# Reading a Two-Helix Binder Against an RNA Cyclic Phosphodiesterase

The target is the RNA 2',3'-cyclic phosphodiesterase from Methylophaga, possibly one domain of it.

Target sequence: MRRVFFALWPDDTIRTEVSQLSERLEQPGLRKLKSTNLHVTLAFLGNVEEDVILTLRQRARTLRSSSVTLQFDEIDYWSRPRIVCLTCQKQPLSLYQLVNALNQLIRDLPVHKESRPFRAHMTLARKAKYRPQICFNAISMRAKKFALVESVSLASGVEYRLIESWELQA

The binder is a minibinder of 63 residues.

Starting design: MRSRYEAEYERYWEVYRKIRGNPRLQALLYYAFQMAMANPEYRDLFLALLKAAEEYVAFEEEQ

Modelled complex:
């Protein structure tokens, strides 16, 4: 079994912009994410058997959905997971359509299905205690692909590894 | 490339953001929207719920 999720996977330009913002976080004790671990989760699937992963990949190859542009214009603190994250004041319709398509894709598969309403976010740091008070220019992320990603627990920490990515429509 | 779904989405978003203090109502509206996207047969149900939520928000703003 492999621990997997669907995500929007930032390019290097976005990773640089977000990392520069993350460097401005002054809260003591924060565990900031590595630039290479930055992502936007679309659907968390949990621990999934290899044959089901093959099915996910086969179905994802045929998925047709529009490119997504996210305006990360809020920085937020979520107390239960104890994270600082970027969020969007308004989530675009194309994002909801993509999440809907992925939920249909997995409906009959033995994978985790999230029951809470979808809320796009990019985690900047864990072990957070309060909302940062910083001003920043919105970071615009245009996603032309979506990805299946593996979460690997190593002695050095969690590493996210791209399994496969697929084009979104222009 | 504007569709009828885009117009309905704008209405949905206006209501959704105004009811952020009511997570149960937000979830109800979100799932109705998702159901309508997944199956057009649920579109009229979603629109009825959306209209009711719009009226609820308008009533609350008058109090």
């Amino acid at each position: 079994m492999r621990r997997v999720f669907f995500a929007l996977w930032p390019d290097d330009t976005i990773r640089t912009e977000v990392s520069q913002l993350s460097e401005r976080l002054e809260q003591p004790g924060l565990r900031k994410l590595k630039s290479t671990n930055l992502h936007v989760t679309l659907a968390f699937l949990g621990n999934v058997e290899e044959d089901v992963i093959l099915t996910l990949r086969q179905r994802a190859r045929t998925l047709r959905s529009s490119s997504v542009t996210l305006q990360f214009d809020e920085i937020d603190y979520w107390s239960r997971p104890r994270i600082v994250c970027l969020t969007c004041q308004k989530q675009p319709l194309s994002l909801y359509q993509l999440v809907n398509a992925l939920n249909q894709l997995i409906r009959d598969l033995p994978v985790h299905k999230e029951s809470r309403p979808f809320r796009a976010h990019m985690t900047l740091a864990r072990k957070a205690k309060y909302r940062p008070q910083i001003c920043f220019n919105a970071i615009s992320m245009r996603a032309k692909k979506f990805a299946l990603v593996e979460s690997v627990s190593l002695a050095s920490g969690v590493e996210y590894r791209l399994i496969e990515s697929w084009e979104l429509q222009a | 490339m504007r569709s009828r779904y885009e117009a309905e989405y704008e209405r949905y978003w206006e209501v959704y953001r105004k009811i952020r203090g009511n997570p149960r109502l937000q979830a109800l509206l979100y799932y109705a929207f998702q159901m309508a996207m997944a199956n057009p047969e649920y579109r009229d149900l979603f629109l009825a719920l959306l209209k009711a939520a719009e009226e609820y928000v308008a009533f609350e703003e008058e109090q």

The site combines a target helix, with L93, Y96, Q97, N100 and Q104 along it, and two loops, Q89 to P92 and S115 to R119. It offers greasy and aromatic surface at L93, Y96, P92, P117 and F118, with positive charge at K90, R116 and R119. Two binder helices cover it. On helix 1, Y9 and W13 lie over the first loop and E10 pairs with K90. On helix 2, Y30, Y31, F33, Q34 and M37 meet the target helix and the second loop.

Every structure and every outcome here is computed from modelled complexes, not measured. Each step changes the running best, the strongest design so far by prediction.

## Y to F at position 31

Problem: Binder Y31, on helix 2, hydrogen-bonds through its side chain to the backbone of target S115 and R116. What happens when the mutation removes only its hydroxyl?

Solution: The modelled interaction is essentially unchanged, and the running best stays as it is. F31 gives up those hydrogen bonds and rests on R116 and P117 instead. Probably the ring's new nonpolar contact offsets the lost polar one.

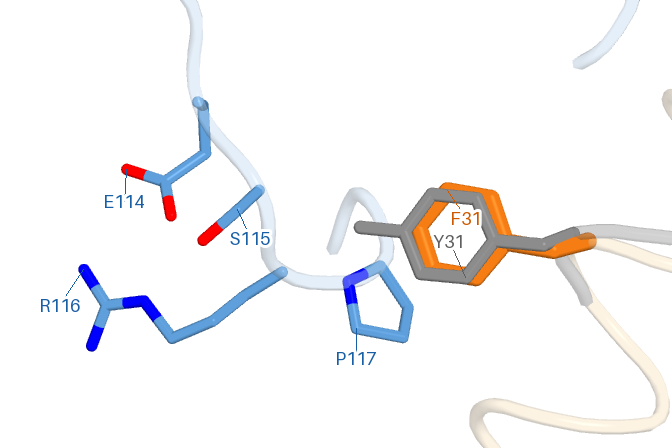
Y to F at position 31, old side chain gray and new one orange, with target residues E114, S115, R116 and P117 in blue. Each close-up shows one of several predicted models, with close polar atoms joined by dashes; only those that persist from model to model count as bonds in the text.

## M to Y at position 37

Problem: M37, further along helix 2, lies against target Y96, Q97 and N100. What does a larger, aromatic side chain with a hydroxyl do there?

Solution: Computed binding holds level, so M37 remains. Y37 keeps Y96 and hydrogen-bonds to Q97, but loses its contact with N100. The likely reading is an even trade of flexible bulk for a ring and one polar contact.

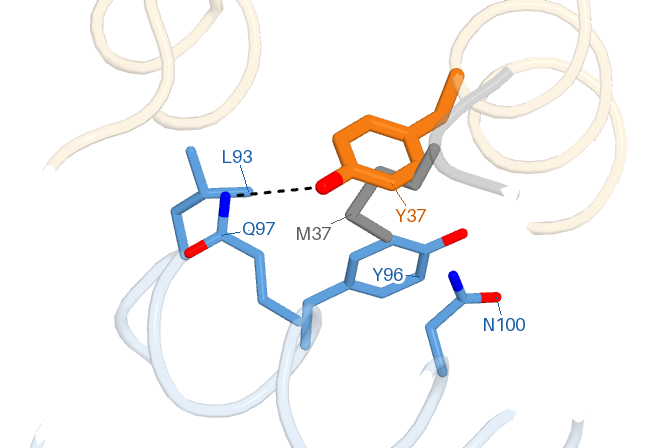
M to Y at position 37, with target residues L93, Y96, Q97 and N100.

## E to K at position 10

Problem: E10, on helix 1, forms a salt bridge with target K90. What follows if its charge is reversed?

Solution: Predicted affinity is lower, and E10 stays. The model finds no settled placement for K10, so its contacts can't be read. Like charges repel, which probably makes lysine a poor partner for K90.

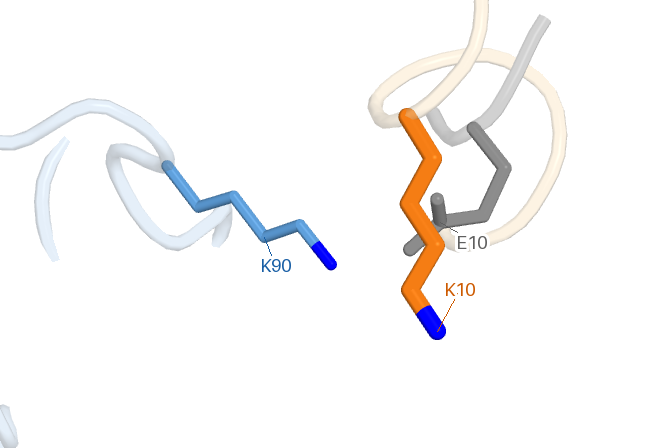
E to K at position 10, with target residue K90.

## M to L at position 37

Problem: Back to M37, still against Y96, Q97 and N100 in the running best. What if the side chain stays nonpolar but becomes shorter and branched?

Solution: This design ranks higher in the predictions and becomes the running best, now carrying L37. The leucine keeps Y96 and N100 but not Q97, which picks up a hydrogen bond from binder S3. The compact nonpolar shape may suit the spot, though the contacts alone don't settle why it gains.

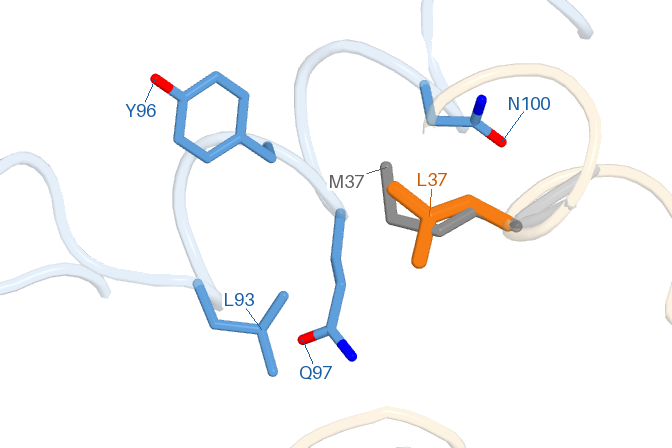
M to L at position 37, with target residues L93, Y96, Q97 and N100.

## L to H at position 37

Problem: L37 now sits on Y96 and N100. Can a polar ring take over?

Solution: The modelled interaction gets much weaker, and L37 is kept. H37 has no reliable placement in the model. Histidine is more polar than leucine or methionine, and that is a plausible reason it suits this partly greasy patch badly.

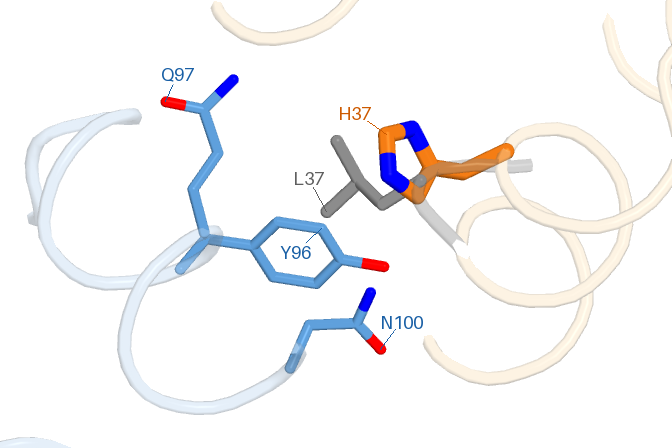
L to H at position 37, with target residues Y96, Q97 and N100.

## A to S at position 38

Problem: A38, next along helix 2, touches target Q104. What does a small hydroxyl add?

Solution: Nothing measurable by prediction: the new design ranks level with the running best, which keeps A38. S38 does hydrogen-bond to N100 and Q104. Those side chains are probably already at ease in water, so the new bonds may bring little net benefit.

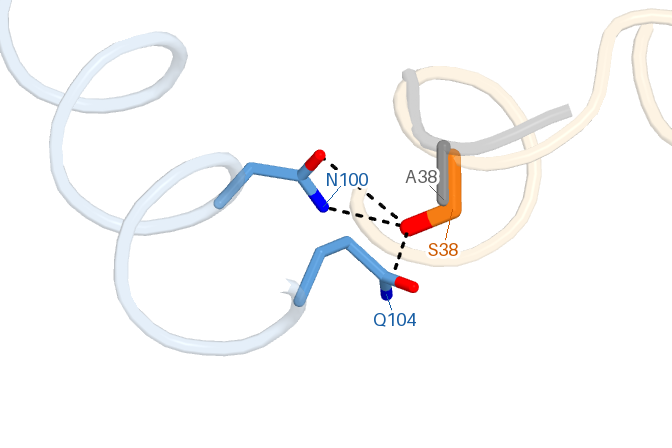
A to S at position 38, with target residues N100 and Q104.

## Y to H at position 16

Problem: Y16, on helix 1, only grazes target P117. Does it matter if histidine replaces it?

Solution: Predicted affinity stays where it was, and so does Y16. H16 makes no lasting contact with the target. With so little contact to begin with, there was probably little to lose.

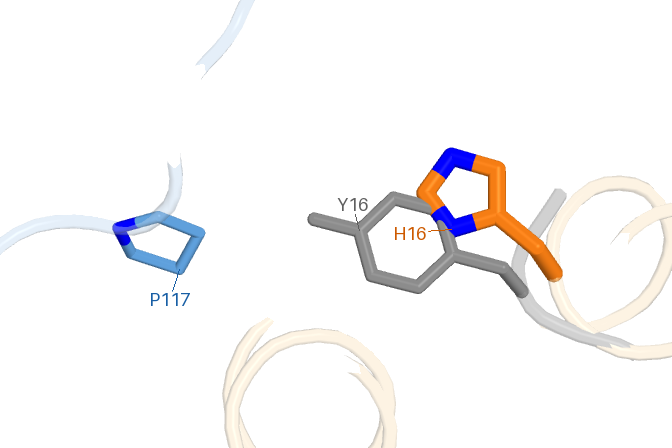
Y to H at position 16, with target residue P117.

## F to I at position 33

Problem: F33, on helix 2, lies against target L93 and Y96. Is its aromatic ring needed, or will a branched nonpolar side chain serve?

Solution: Computed binding neither rises nor falls appreciably, so F33 stays. I33 still meets Y96 but not L93, while binder Y12 gains a hydrogen bond to Y96. Both side chains are nonpolar, which may be what counts most here.

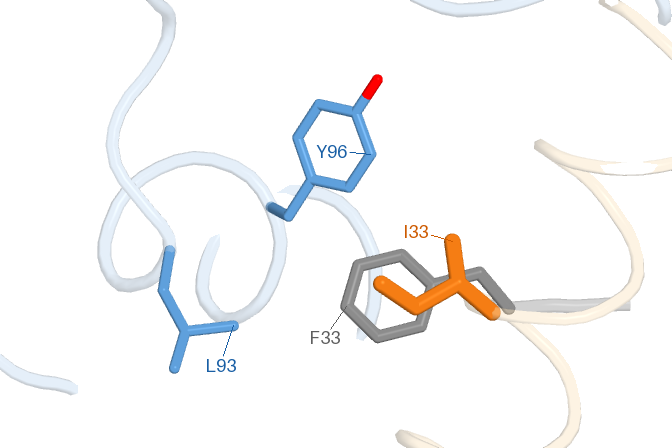
F to I at position 33, with target residues L93 and Y96.

## Y to N at position 31

Problem: In the running best, Y31 hydrogen-bonds through its side chain to the backbone of target S115. What if a short polar side chain stands in for the whole ring?

Solution: The design scores about even with the running best, and Y31 remains. N31 makes only slight contact with S115. Since phenylalanine also left the prediction flat, this position seems tolerant, perhaps because it adds little to the modelled binding.

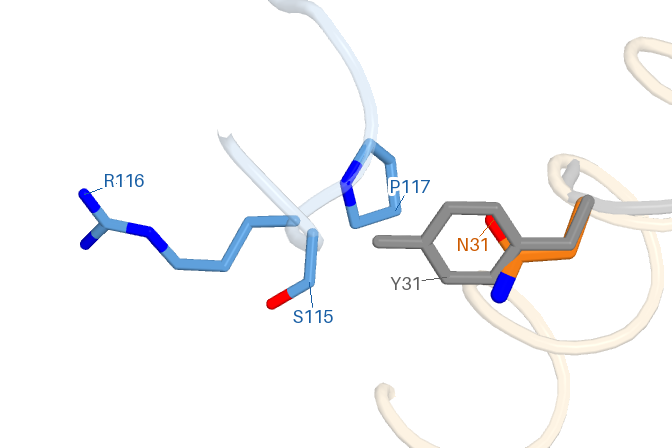
Y to N at position 31, with target residues S115, R116 and P117.

## Y to R at position 12

Problem: Y12, on helix 1, makes light contact with target Y96. What does a long, positively charged side chain do in its place?

Solution: The modelled interaction is far weaker, and Y12 is retained. R12 has no dependable placement. Arginine supplies neither the ring nor the hydroxyl of tyrosine, which likely leaves it a poor substitute beside Y96.

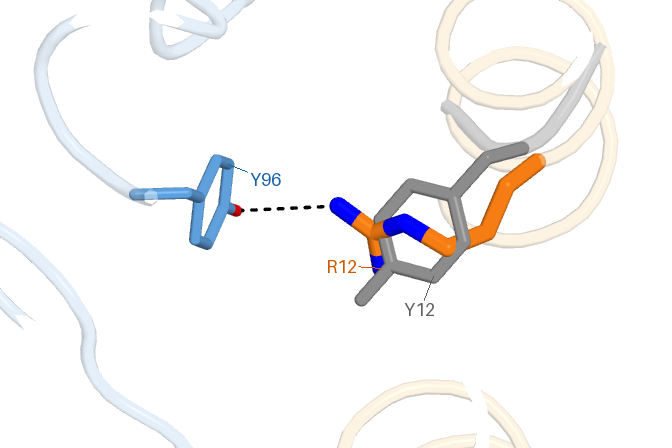
Y to R at position 12, with target residue Y96.

## Y to F at position 9

Problem: Y9, on helix 1, lies against Q91, P92, L93 and Y96, and its side chain hydrogen-bonds to the backbone of Q91. How much depends on that bond?

Solution: Very little, by prediction: the two designs rank about equally, and Y9 is kept. F9 loses Q91 but still covers P92, L93 and Y96. The retained nonpolar contact probably carries most of this residue's share.

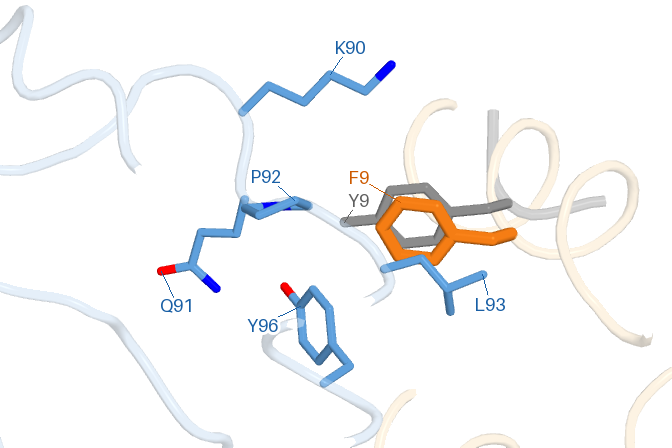
Y to F at position 9, with target residues K90, Q91, P92, L93 and Y96.

## Y to A at position 16

Problem: Y16 still only grazes P117. What if nearly the whole side chain is cut away?

Solution: Predicted affinity is higher, and the running best now carries A16 as well as L37. The alanine itself has no steady target contact, while Y9 gains K90 and Y12 settles against Y96. Alanine is small and favors helices, a possible advantage over both tyrosine and histidine.

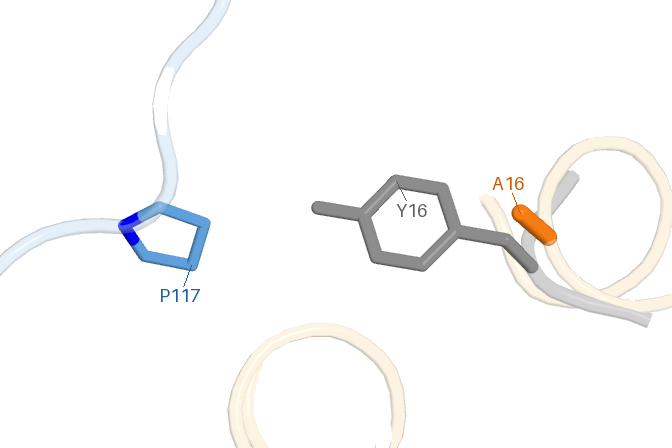
Y to A at position 16, with target residue P117.

## Y to L at position 5

Problem: Y5, near the start of helix 1, just brushes target L93. What does leucine do there?

Solution: The design scores above the running best and replaces it, adding L5. The new side chain rests squarely on L93, while F33 lets go of that residue. Matching one nonpolar side chain with another is the likely benefit.

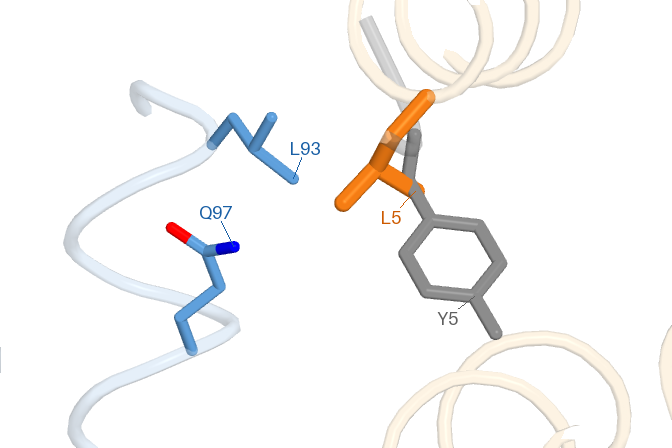
Y to L at position 5, with target residues L93 and Q97.

## A to T at position 27

Problem: A27, on helix 2, touches target P117. Is there anything to gain from a larger side chain with a hydroxyl?

Solution: Computed binding shows no clear shift, and A27 stays. T27 touches the same proline, while nearby Y31 swaps a hydrogen bond to the backbone of R116 for contact with S115. The added hydroxyl finds no partner on the target, which fits the flat result.

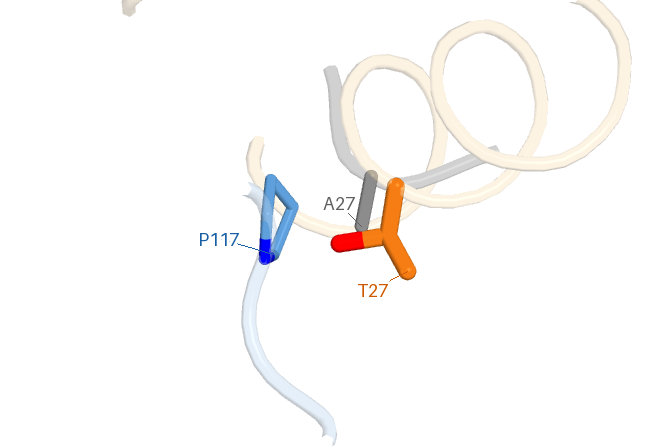
A to T at position 27, with target residue P117.

## F to Y at position 33

Problem: F33 now lies against Y96 alone. What does adding a hydroxyl to its ring do?

Solution: The design ranks much lower by prediction, so F33 is kept. Y33 still rests on Y96, but Y12 loses its contact there, and E10 its salt bridge with K90. Burying a hydroxyl without a partner is a plausible cost, one that neither phenylalanine nor isoleucine would pay.

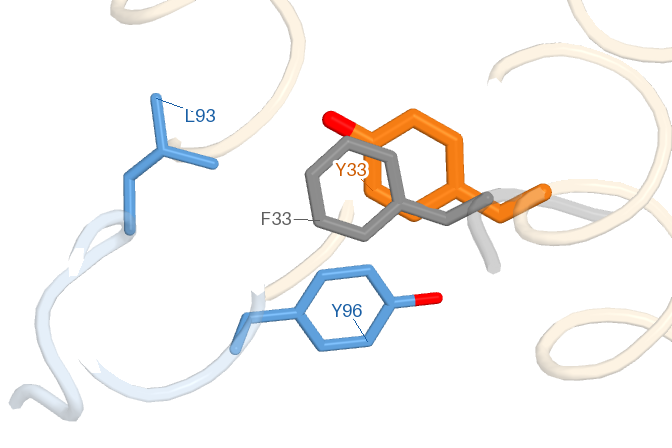
F to Y at position 33, with target residues L93 and Y96.

## Y to I at position 30

Problem: Y30, on helix 2, lies against Y96, P117 and F118, and its side chain hydrogen-bonds to the backbone of F118. What if a branched nonpolar side chain replaces it?

Solution: The modelled interaction gets stronger, and I30 joins the running best. It meets Y96, P117 and R119, giving up the bond to F118. Elsewhere, Y12 hydrogen-bonds to Y96 and Q26 to R119, though E10 loses its salt bridge with K90. Isoleucine probably suits this largely nonpolar spot without a hydroxyl to satisfy.

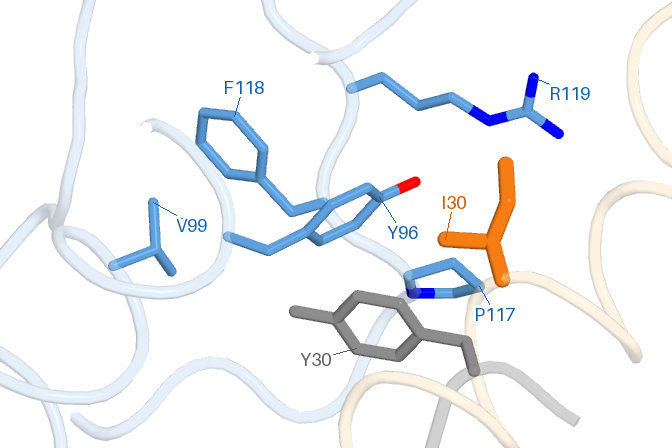
Y to I at position 30, with target residues Y96, V99, P117, F118 and R119.

## Y to F at position 12

Problem: Y12 now both touches Y96 and hydrogen-bonds to it. Is the ring enough without the hydroxyl?

Solution: Predicted affinity drops sharply, and Y12 stays. F12 only skims Y96, and L5, R20 and Q26 each lose a target contact, even as E10 regains K90. Losing the hydrogen bond to Y96 is the likely start of the trouble, though so many shifts blur the cause.

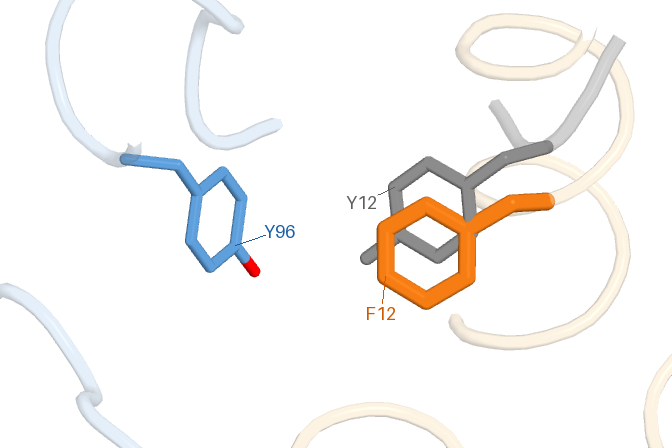
Y to F at position 12, with target residue Y96.

## The design that stands at the end

The overall best carries L5, A16, I30 and L37, and ranks far higher than the starting design by prediction.

Final design: MRSRLEAEYERYWEVARKIRGNPRLQALLIYAFQMALANPEYRDLFLALLKAAEEYVAFEEEQ

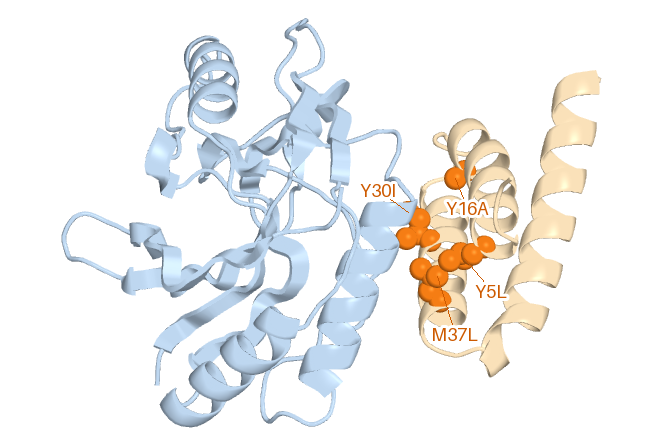
The whole final complex, with the target in pale blue, the binder in pale orange and the side chains that differ from the start as orange spheres.

## What this target wants from a binder

The predictions favor a nonpolar core laid over L93, Y96 and P117. Leucine at 5 and 37 and isoleucine at 30 each raise the computed ranking when introduced alone. Position 33 accepts phenylalanine or isoleucine, but tyrosine there costs a great deal. At 9, either tyrosine or phenylalanine serves, so the ring appears to matter more than the hydroxyl.

Position 12 asks for the reverse emphasis: it favors a full tyrosine, since both arginine and phenylalanine rank far lower. At the rim, R20 pairs with E74 and also reaches Q89, Q26 bonds to R119, and W13 covers Q89 and K90. These look useful in the final model, but none of them was mutated, so their worth is untested.

The predictions advise against positive charge at 10, facing K90. The salt bridge from E10 is less clearly essential, because it is absent from the final model. They also disfavor histidine at 37. Where a side chain hardly meets the target, as at 16, a small alanine can be better than a large ring. Lastly, an extra hydrogen bond is no guarantee of gain: serine at 38 forms two and leaves the prediction where it was, while position 31 loses its own with little effect.